# Side-chain swaps in a minibinder for an S24 family peptidase

Our target is an S24 family peptidase from Bacteroidales.

Target sequence: MLFTDDRHRSIHEYVVGQQKSIEEVAEKLTALQSSDGYLLVPVYNFDAVGGMSATNDITDAPAYIEKYVPFAGAHDEDICVHVTGNSMIPTYSPGTLLLIRKVEGWREYFGYGHSFVLFLNDGRRILKEVRKFAENSKDFVLCVSHNKEYEPEELPKSMIVSVYKVIMALTNDGF

Starting binder sequence: PSPEERRLLARQDRLQRYIGDLYGRLKAQINEFKSLKAAGAPEIDVQAARSEVRRLARKLKVVKRQLAETEAAIEAVRAAQ

In silico complex, binder last:
């Protein structure tokens, strides 16, 4: 038996009140800014727990966070990952730390010509330069590896779960 | 309902559930931050917990905006029927 309108409304009002309280507390707790202006950015290691699939958001699994690193100018939503493959050499060598930022409206505006980490519906995570696939840009993107031993590949947009733009790369050579 | 409306309603349902999960996780992370502070934990651990509270709160704002956009799209489809 369904709740009455009054009981259902009362439960709804209680839930909304709890949500507002949580948001207010979060805002107060994070209102103090570090005087040095750095944000701590989580470094995820998705390869350490292989076989796990992406769901709503890859950052929903805090168990994959191996550490936090400070970055000046990072955004709250930024994450870091390490390059693990060789498809983007020499631009991104294995072990390079990438600061990456989620692209929320990639279906409307992808930002072609940049490097992205793409999370796919089969659980793979790939790092590619993404270009417009002129033959069918509605349904596909063109994935280009910087390693010349790899051929460009057409990728159906339907396989893409989330898109992260590479914002910054830290290499061992730069320090 | 049309195929477009069905897709939008399914998206609305997924976003509503995700928002509920994010609130639960945000509440838990707030408690973790408070617990670390009360225990006198190392400052790096306290600040990492604070950073995670900020990240979850930011994500929640983004997803709530997506829900509002989805609700507006549903209304537009219904108005065109």
């Amino acid at each position: 038996m369904l709740f009455t309108d009054d009981r259902h409304r009362s439960i709804h009002e209680y839930v909304v009140g709890q949500q507002k309280s949580i948001e207010e507390v979060a805002e107060k707790l994070t209102a103090l800014q570090s005087s040095d202006g750095y944000l701590l950015v989580p470094v995820y290691n998705f390869d350490a727990v292989g076989g796990m699939s992406a769901t709503n958001d890859i950052t929903d699994a805090p168990a994959y966070i191996e550490k936090y690193v400070p970055f000046a100018g990072a955004h709250d939503e930024d994450i870091c990952v390490h390059v693990t493959g060789n498809s983007m050499i020499p631009t991104y060598s294995p072990g390079t730390l990438l600061l990456i930022r989620k692209v929320e409206g990639w279906r409307e505006y992808f930002g072609y010509g940049h490097s992205f980490v793409l999370f796919l519906n089969d659980g793979r995570r790939i790092l590619k330069e993404v270009r417009k696939f002129a033959e069918n840009s509605k349904d596909f993107v063109l994935c280009v590896s910087h390693n010349k031993e790899y051929e460009p590949e057409e990728l159906p947009k339907s396989m893409i779960v989330s898109v992260y733009k590479v914002i910054m790369a830290l290499t061992n050579d730069g320090f | 309902p049309s195929p477009e409306e069905r897709r939008l309603l399914a998206r609305q349902d997924r976003l509503q559930r995700y928002i509920g999960d994010l609130y639960g996780r945000l509440k838990a992370q707030i408690n973790e931050f408070k617990s670390l502070k009360a225990a006198g934990a190392p400052e790096i651990d306290v600040q990492a917990a604070r950073s995670e509270v900020r990240r979850l709160a930011r994500k929640l704002k983004v997803v709530k905006r997506q829900l509002a956009e989805t609700e507006a799209a549903i209304e537009a489809v219904r108005a065109a029927q």

Every structure and binding effect here is predicted by computer, and none is measured in a laboratory.

## Round 1: Y23→L and A48→D

We begin with two binder swaps, Y23→L and A48→D. On helix 1, Y23 rests against target Q19 and hydrogen-bonds to target E23; on helix 2, A48 touches target Y68.

The pair underperforms in silico, so the starting design remains the current lead. The variant cannot be placed reliably on the target. Losing tyrosine's bond could hurt, as could setting a charge against an aromatic ring.

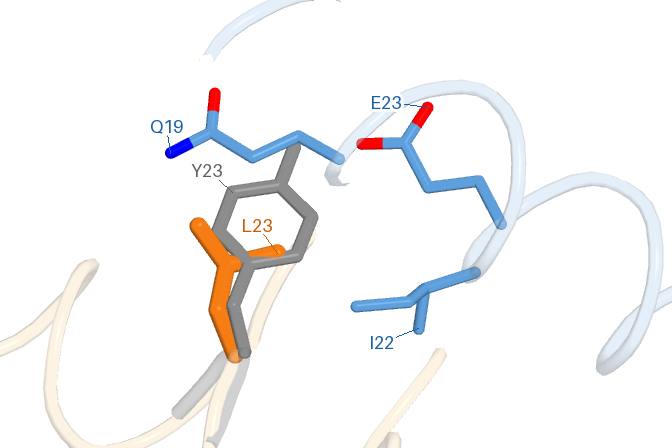
Binder Y23→L overlaid on the earlier pose, with the old side chain gray, the new one orange, and target Q19, I22 and E23 blue. The close-ups each come from a single predicted structure, whose polar contacts are dashed; the text goes by what most predictions agree on, which may be fewer bonds.

## Round 2: Y18→R and A48→I

Next come Y18→R and A48→I. Binder Y18, on helix 1, hydrogen-bonds to target D60, while A48 meets target Y68.

Predicted affinity is about level, and we keep neither. R18 forms salt bridges with target D57 and D60, and I48 still touches Y68. The effects may be small, or may cancel.

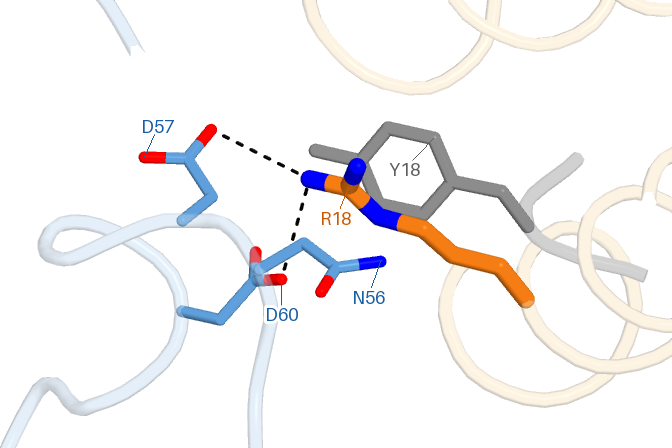
Binder Y18→R beside target N56, D57 and D60.

## Round 3: A48→I and V62→R

Now A48→I, facing target Y68, is paired with V62→R, farther along helix 2, where valine only grazes target E104.

Predicted affinity rises sharply, and this becomes the current lead. R62 forms salt bridges with target D57, E77 and E104, despite the target's positive K102 nearby. Binder I48 and E52 both lean on Y68. Matching that acidic cluster plausibly drives the gain, though arginine is not tested alone.

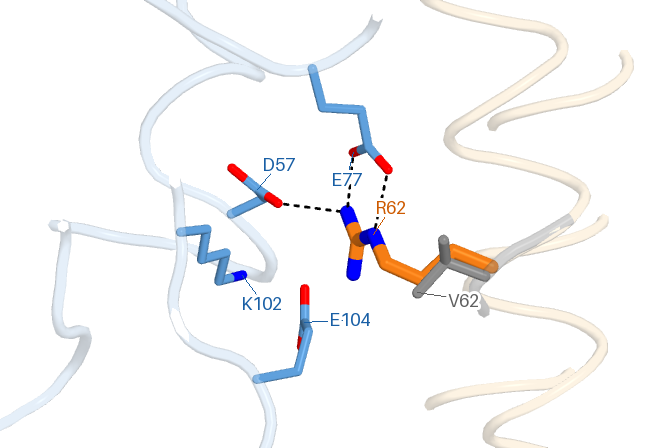
Binder V62→R among target D57, E77, K102 and E104.

## Round 4: R55→Y

Consider R55→Y on helix 2. This arginine lies against target P42 and hydrogen-bonds to the target backbone at L40, D76 and D78.

The swap badly underperforms the current lead in silico, and no dependable binding arrangement emerges. Arginine can donate hydrogen bonds in several directions, which a stiff tyrosine probably cannot imitate.

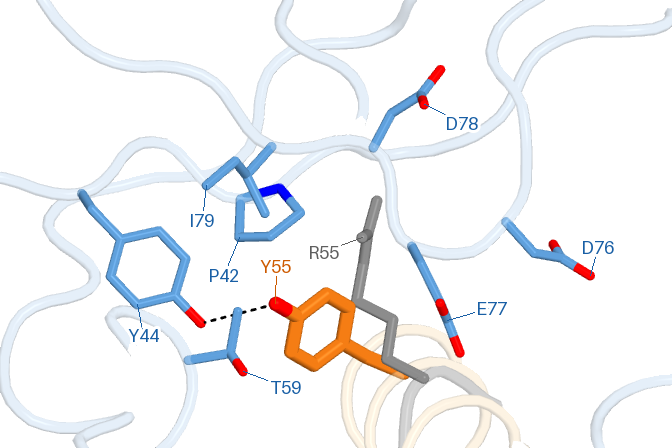
Binder R55→Y with target P42, Y44, T59 and D76 through I79.

## Round 5: Q47→F and R55→H

Here R55→H replaces that same backbone-binding arginine, and Q47→F replaces a helix 2 glutamine that just brushes target L40.

Predicted affinity falls steeply, again without a trustworthy pose. Histidine is shorter and mostly uncharged, so losing arginine's reach would fit both rounds, although F47 may contribute.

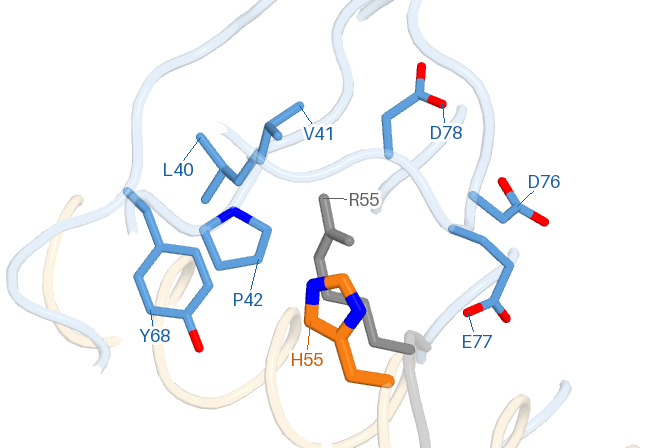
Binder R55→H with target L40 through P42, Y68 and D76 through D78.

## Round 6: Y18→F

What does Y18→F do? It removes only the hydroxyl from a tyrosine that touches target N56 and hydrogen-bonds to D60.

We see a large fall in predicted affinity. F18 scarcely reaches target D57 and D60, and a new salt bridge from binder K59 to D57 does not compensate. The hydroxyl appears to hold the ring in place.

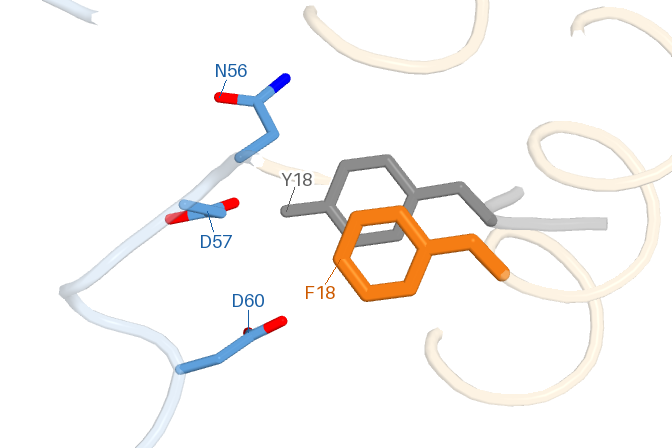
Binder Y18→F near target N56, D57 and D60.

## Round 7: R58→A

With R58→A, we shorten a helix 2 arginine that forms a salt bridge with target D76.

The variant outperforms in silico and becomes the current lead. A58 sits against target D76 and E77, while binder R62 gains contact with target K102. Perhaps the small side chain relieves crowding among the binder's arginines. Notice that a salt bridge need not be worth the space it takes.

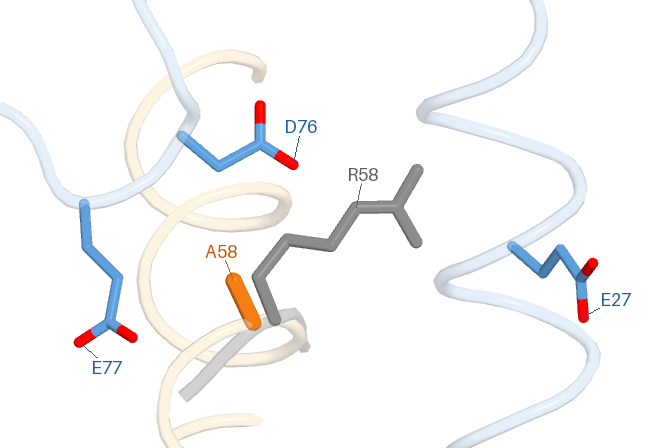
Binder R58→A with target E27, D76 and E77.

## Round 8: Y18→R

We revisit Y18→R, now alone, replacing tyrosine's contacts with target N56 and D60.

Predicted affinity falls. R18 pairs with target D57 and D60, but binder R62 no longer rests on target K102. The arginines may compete around D57, which would fit the level result in round 2, where R62 is absent.

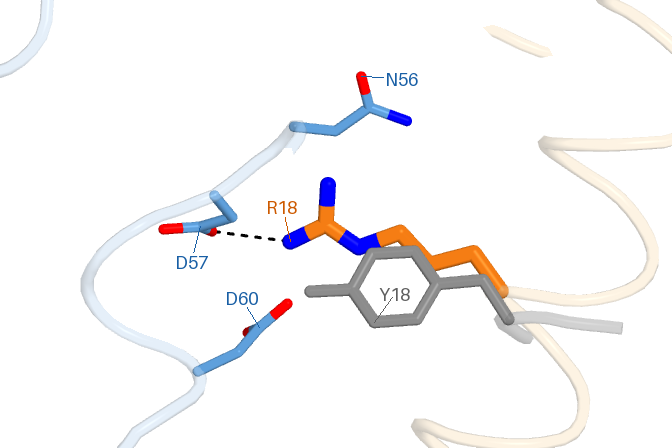
Binder Y18→R alongside target N56, D57 and D60.

## Round 9: R14→N

On helix 1, R14→N changes a residue with only a glancing contact to target N56.

The variant matches the current lead in silico and is set aside. N14 hydrogen-bonds to N56, but at the interface's edge that may simply replace a bond to water.

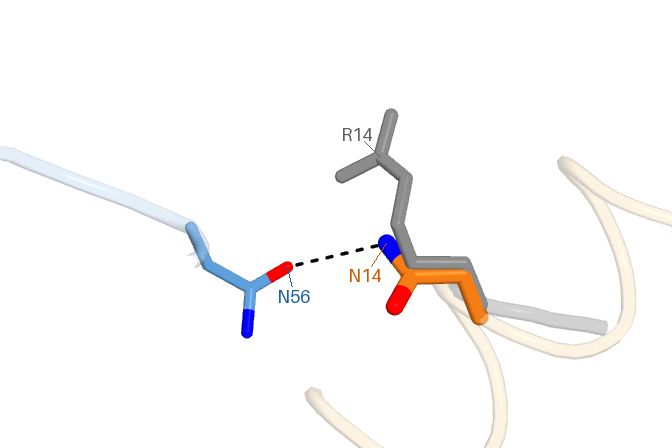
Binder R14→N next to target N56.

## Round 10: I44→W and R50→E

Both I44→W and R50→E lie on helix 2. I44 skims target L40; R50 bonds to the target backbone at T30 and lies along L32 and Q33.

Predicted affinity hardly moves, and the current lead stands. W44 settles against target L40 and Y68, while E50 finds no lasting partner. A gain may offset a loss, or neither may matter much.

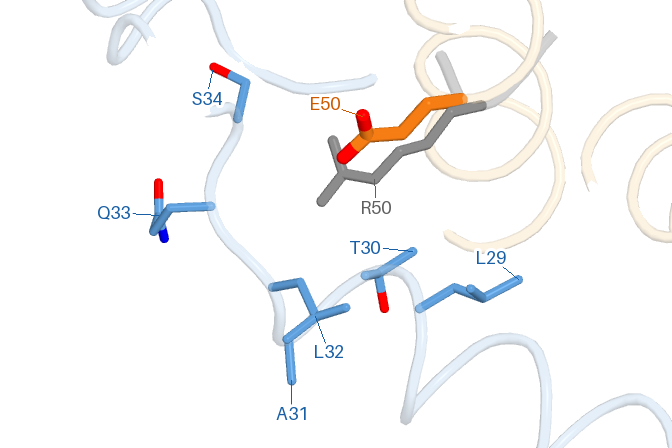
Binder R50→E beside target L29 through S34.

## Round 11: F33→L

Take F33→L, on helix 1, where phenylalanine leans on target L29.

The two designs perform alike in silico, so F33 stays. Leucine reaches L29 too, suggesting that this hydrophobic contact does not require a ring.

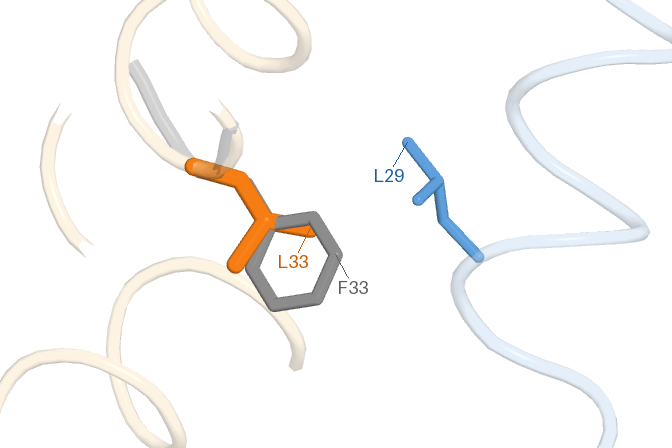
Binder F33→L with target L29.

## Round 12: K59→H

Back on helix 2, K59→H replaces a lysine that hydrogen-bonds to target T59 and forms a salt bridge with D60.

The fall in predicted affinity is large. H59 touches target T59 and bonds to E77, but the D60 bridge is gone, and binder Y18 loses contact with target N56. The site seems to need a long, positive side chain.

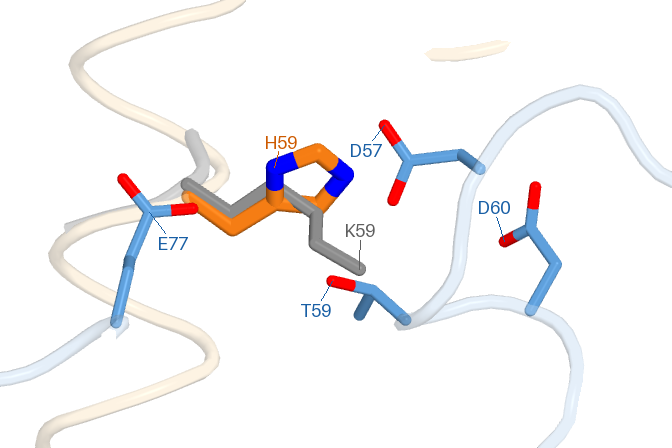
Binder K59→H among target D57, T59, D60 and E77.

## Round 13: Y18→L

Y18→L puts an aliphatic side chain where tyrosine meets target N56 and D60.

This underperforms in silico. L18 makes no sustained contact, and binder R62 loses its bridge to target D57. Leucine presumably lacks the reach and polarity needed, though the contacts do not explain why phenylalanine costs more.

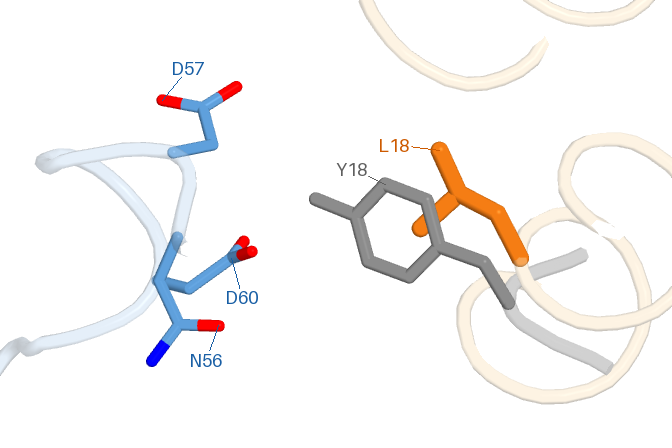
Binder Y18→L near target N56, D57 and D60.

## Round 14: R50→L and A58→N

Now we combine R50→L and A58→N. Binder R50 runs along target T30, L32 and Q33, and A58 nestles against target D76 and E77.

Together they lower predicted affinity. L50 touches target L29 and Q33, and N58 bonds to target D76, but binder R62 loses its contacts with target D57 and K102. Extra bulk at 58 may disturb R62, though we cannot separate the swaps.

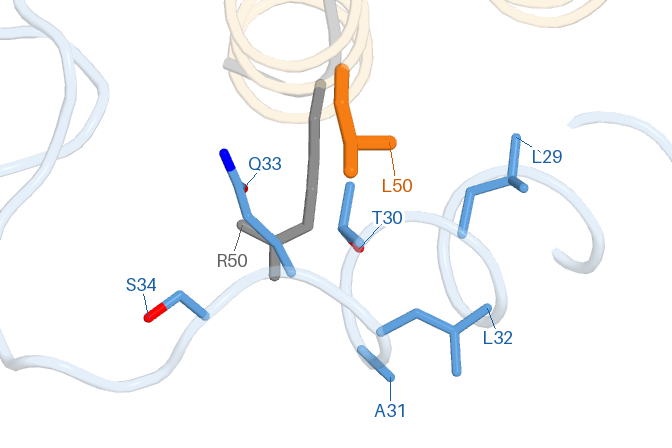
Binder R50→L with target L29 through S34.

## Round 15: R50→I and K59→N

R50→I replaces the arginine bonded to target T30's backbone, and K59→N replaces the lysine holding target T59 and D60.

In silico, the pair underperforms by a wide margin. I50 touches target L29 and Q33, N59 offers D60 only a neutral hydrogen bond, and binder R55 loses contact with target P42 and D76. Losing the charge at 59 would fit round 12, but I50 may share responsibility.

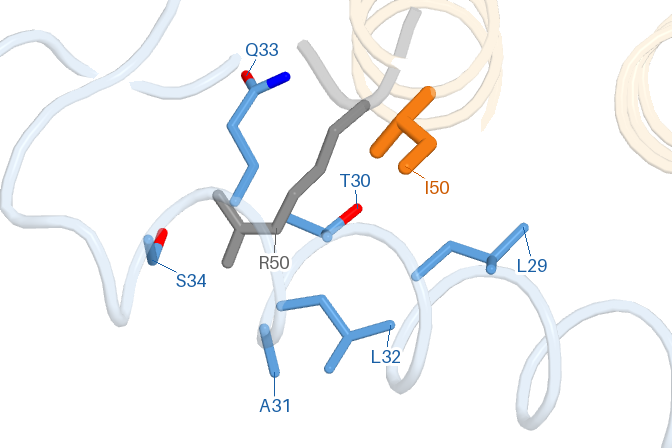
Binder R50→I alongside target L29 through S34.

## What this target wants

The best design overall is the current lead from round 7. It carries A48→I, R58→A and V62→R, and far outperforms the start in silico.

Final binder sequence: PSPEERRLLARQDRLQRYIGDLYGRLKAQINEFKSLKAAGAPEIDVQIARSEVRRLAAKLKRVKRQLAETEAAIEAVRAAQ

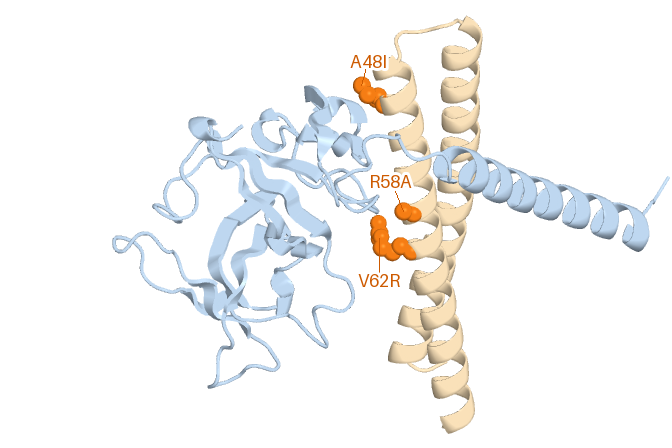
The final complex, with the target pale blue, the binder pale orange, and side chains that differ from the start as orange spheres.

So what do the predictions favor? First, precisely placed hydrogen-bond donors and positive charges on the binder: tyrosine at 18 and lysine at 59 for target D60, arginine at 55 for the target backbone, and probably arginine at 62 for target D57, E77 and E104. Amid these, binder position 58 does best as a small alanine.

Second, the modelled interface includes hydrophobic contacts. Binder L26, I30 and F33 cover the target helix from I22 to L29, and binder I48 meets target Y68. Binder positions 14 and 33 tolerate the alternatives tried.

The predictions advise against replacing Y18, R55 or K59, and against bulk at 58. They also caution against adding positive charge wherever the target is acidic: in the best design's setting, arginine is disfavored at both 18 and 58, even though it forms salt bridges there.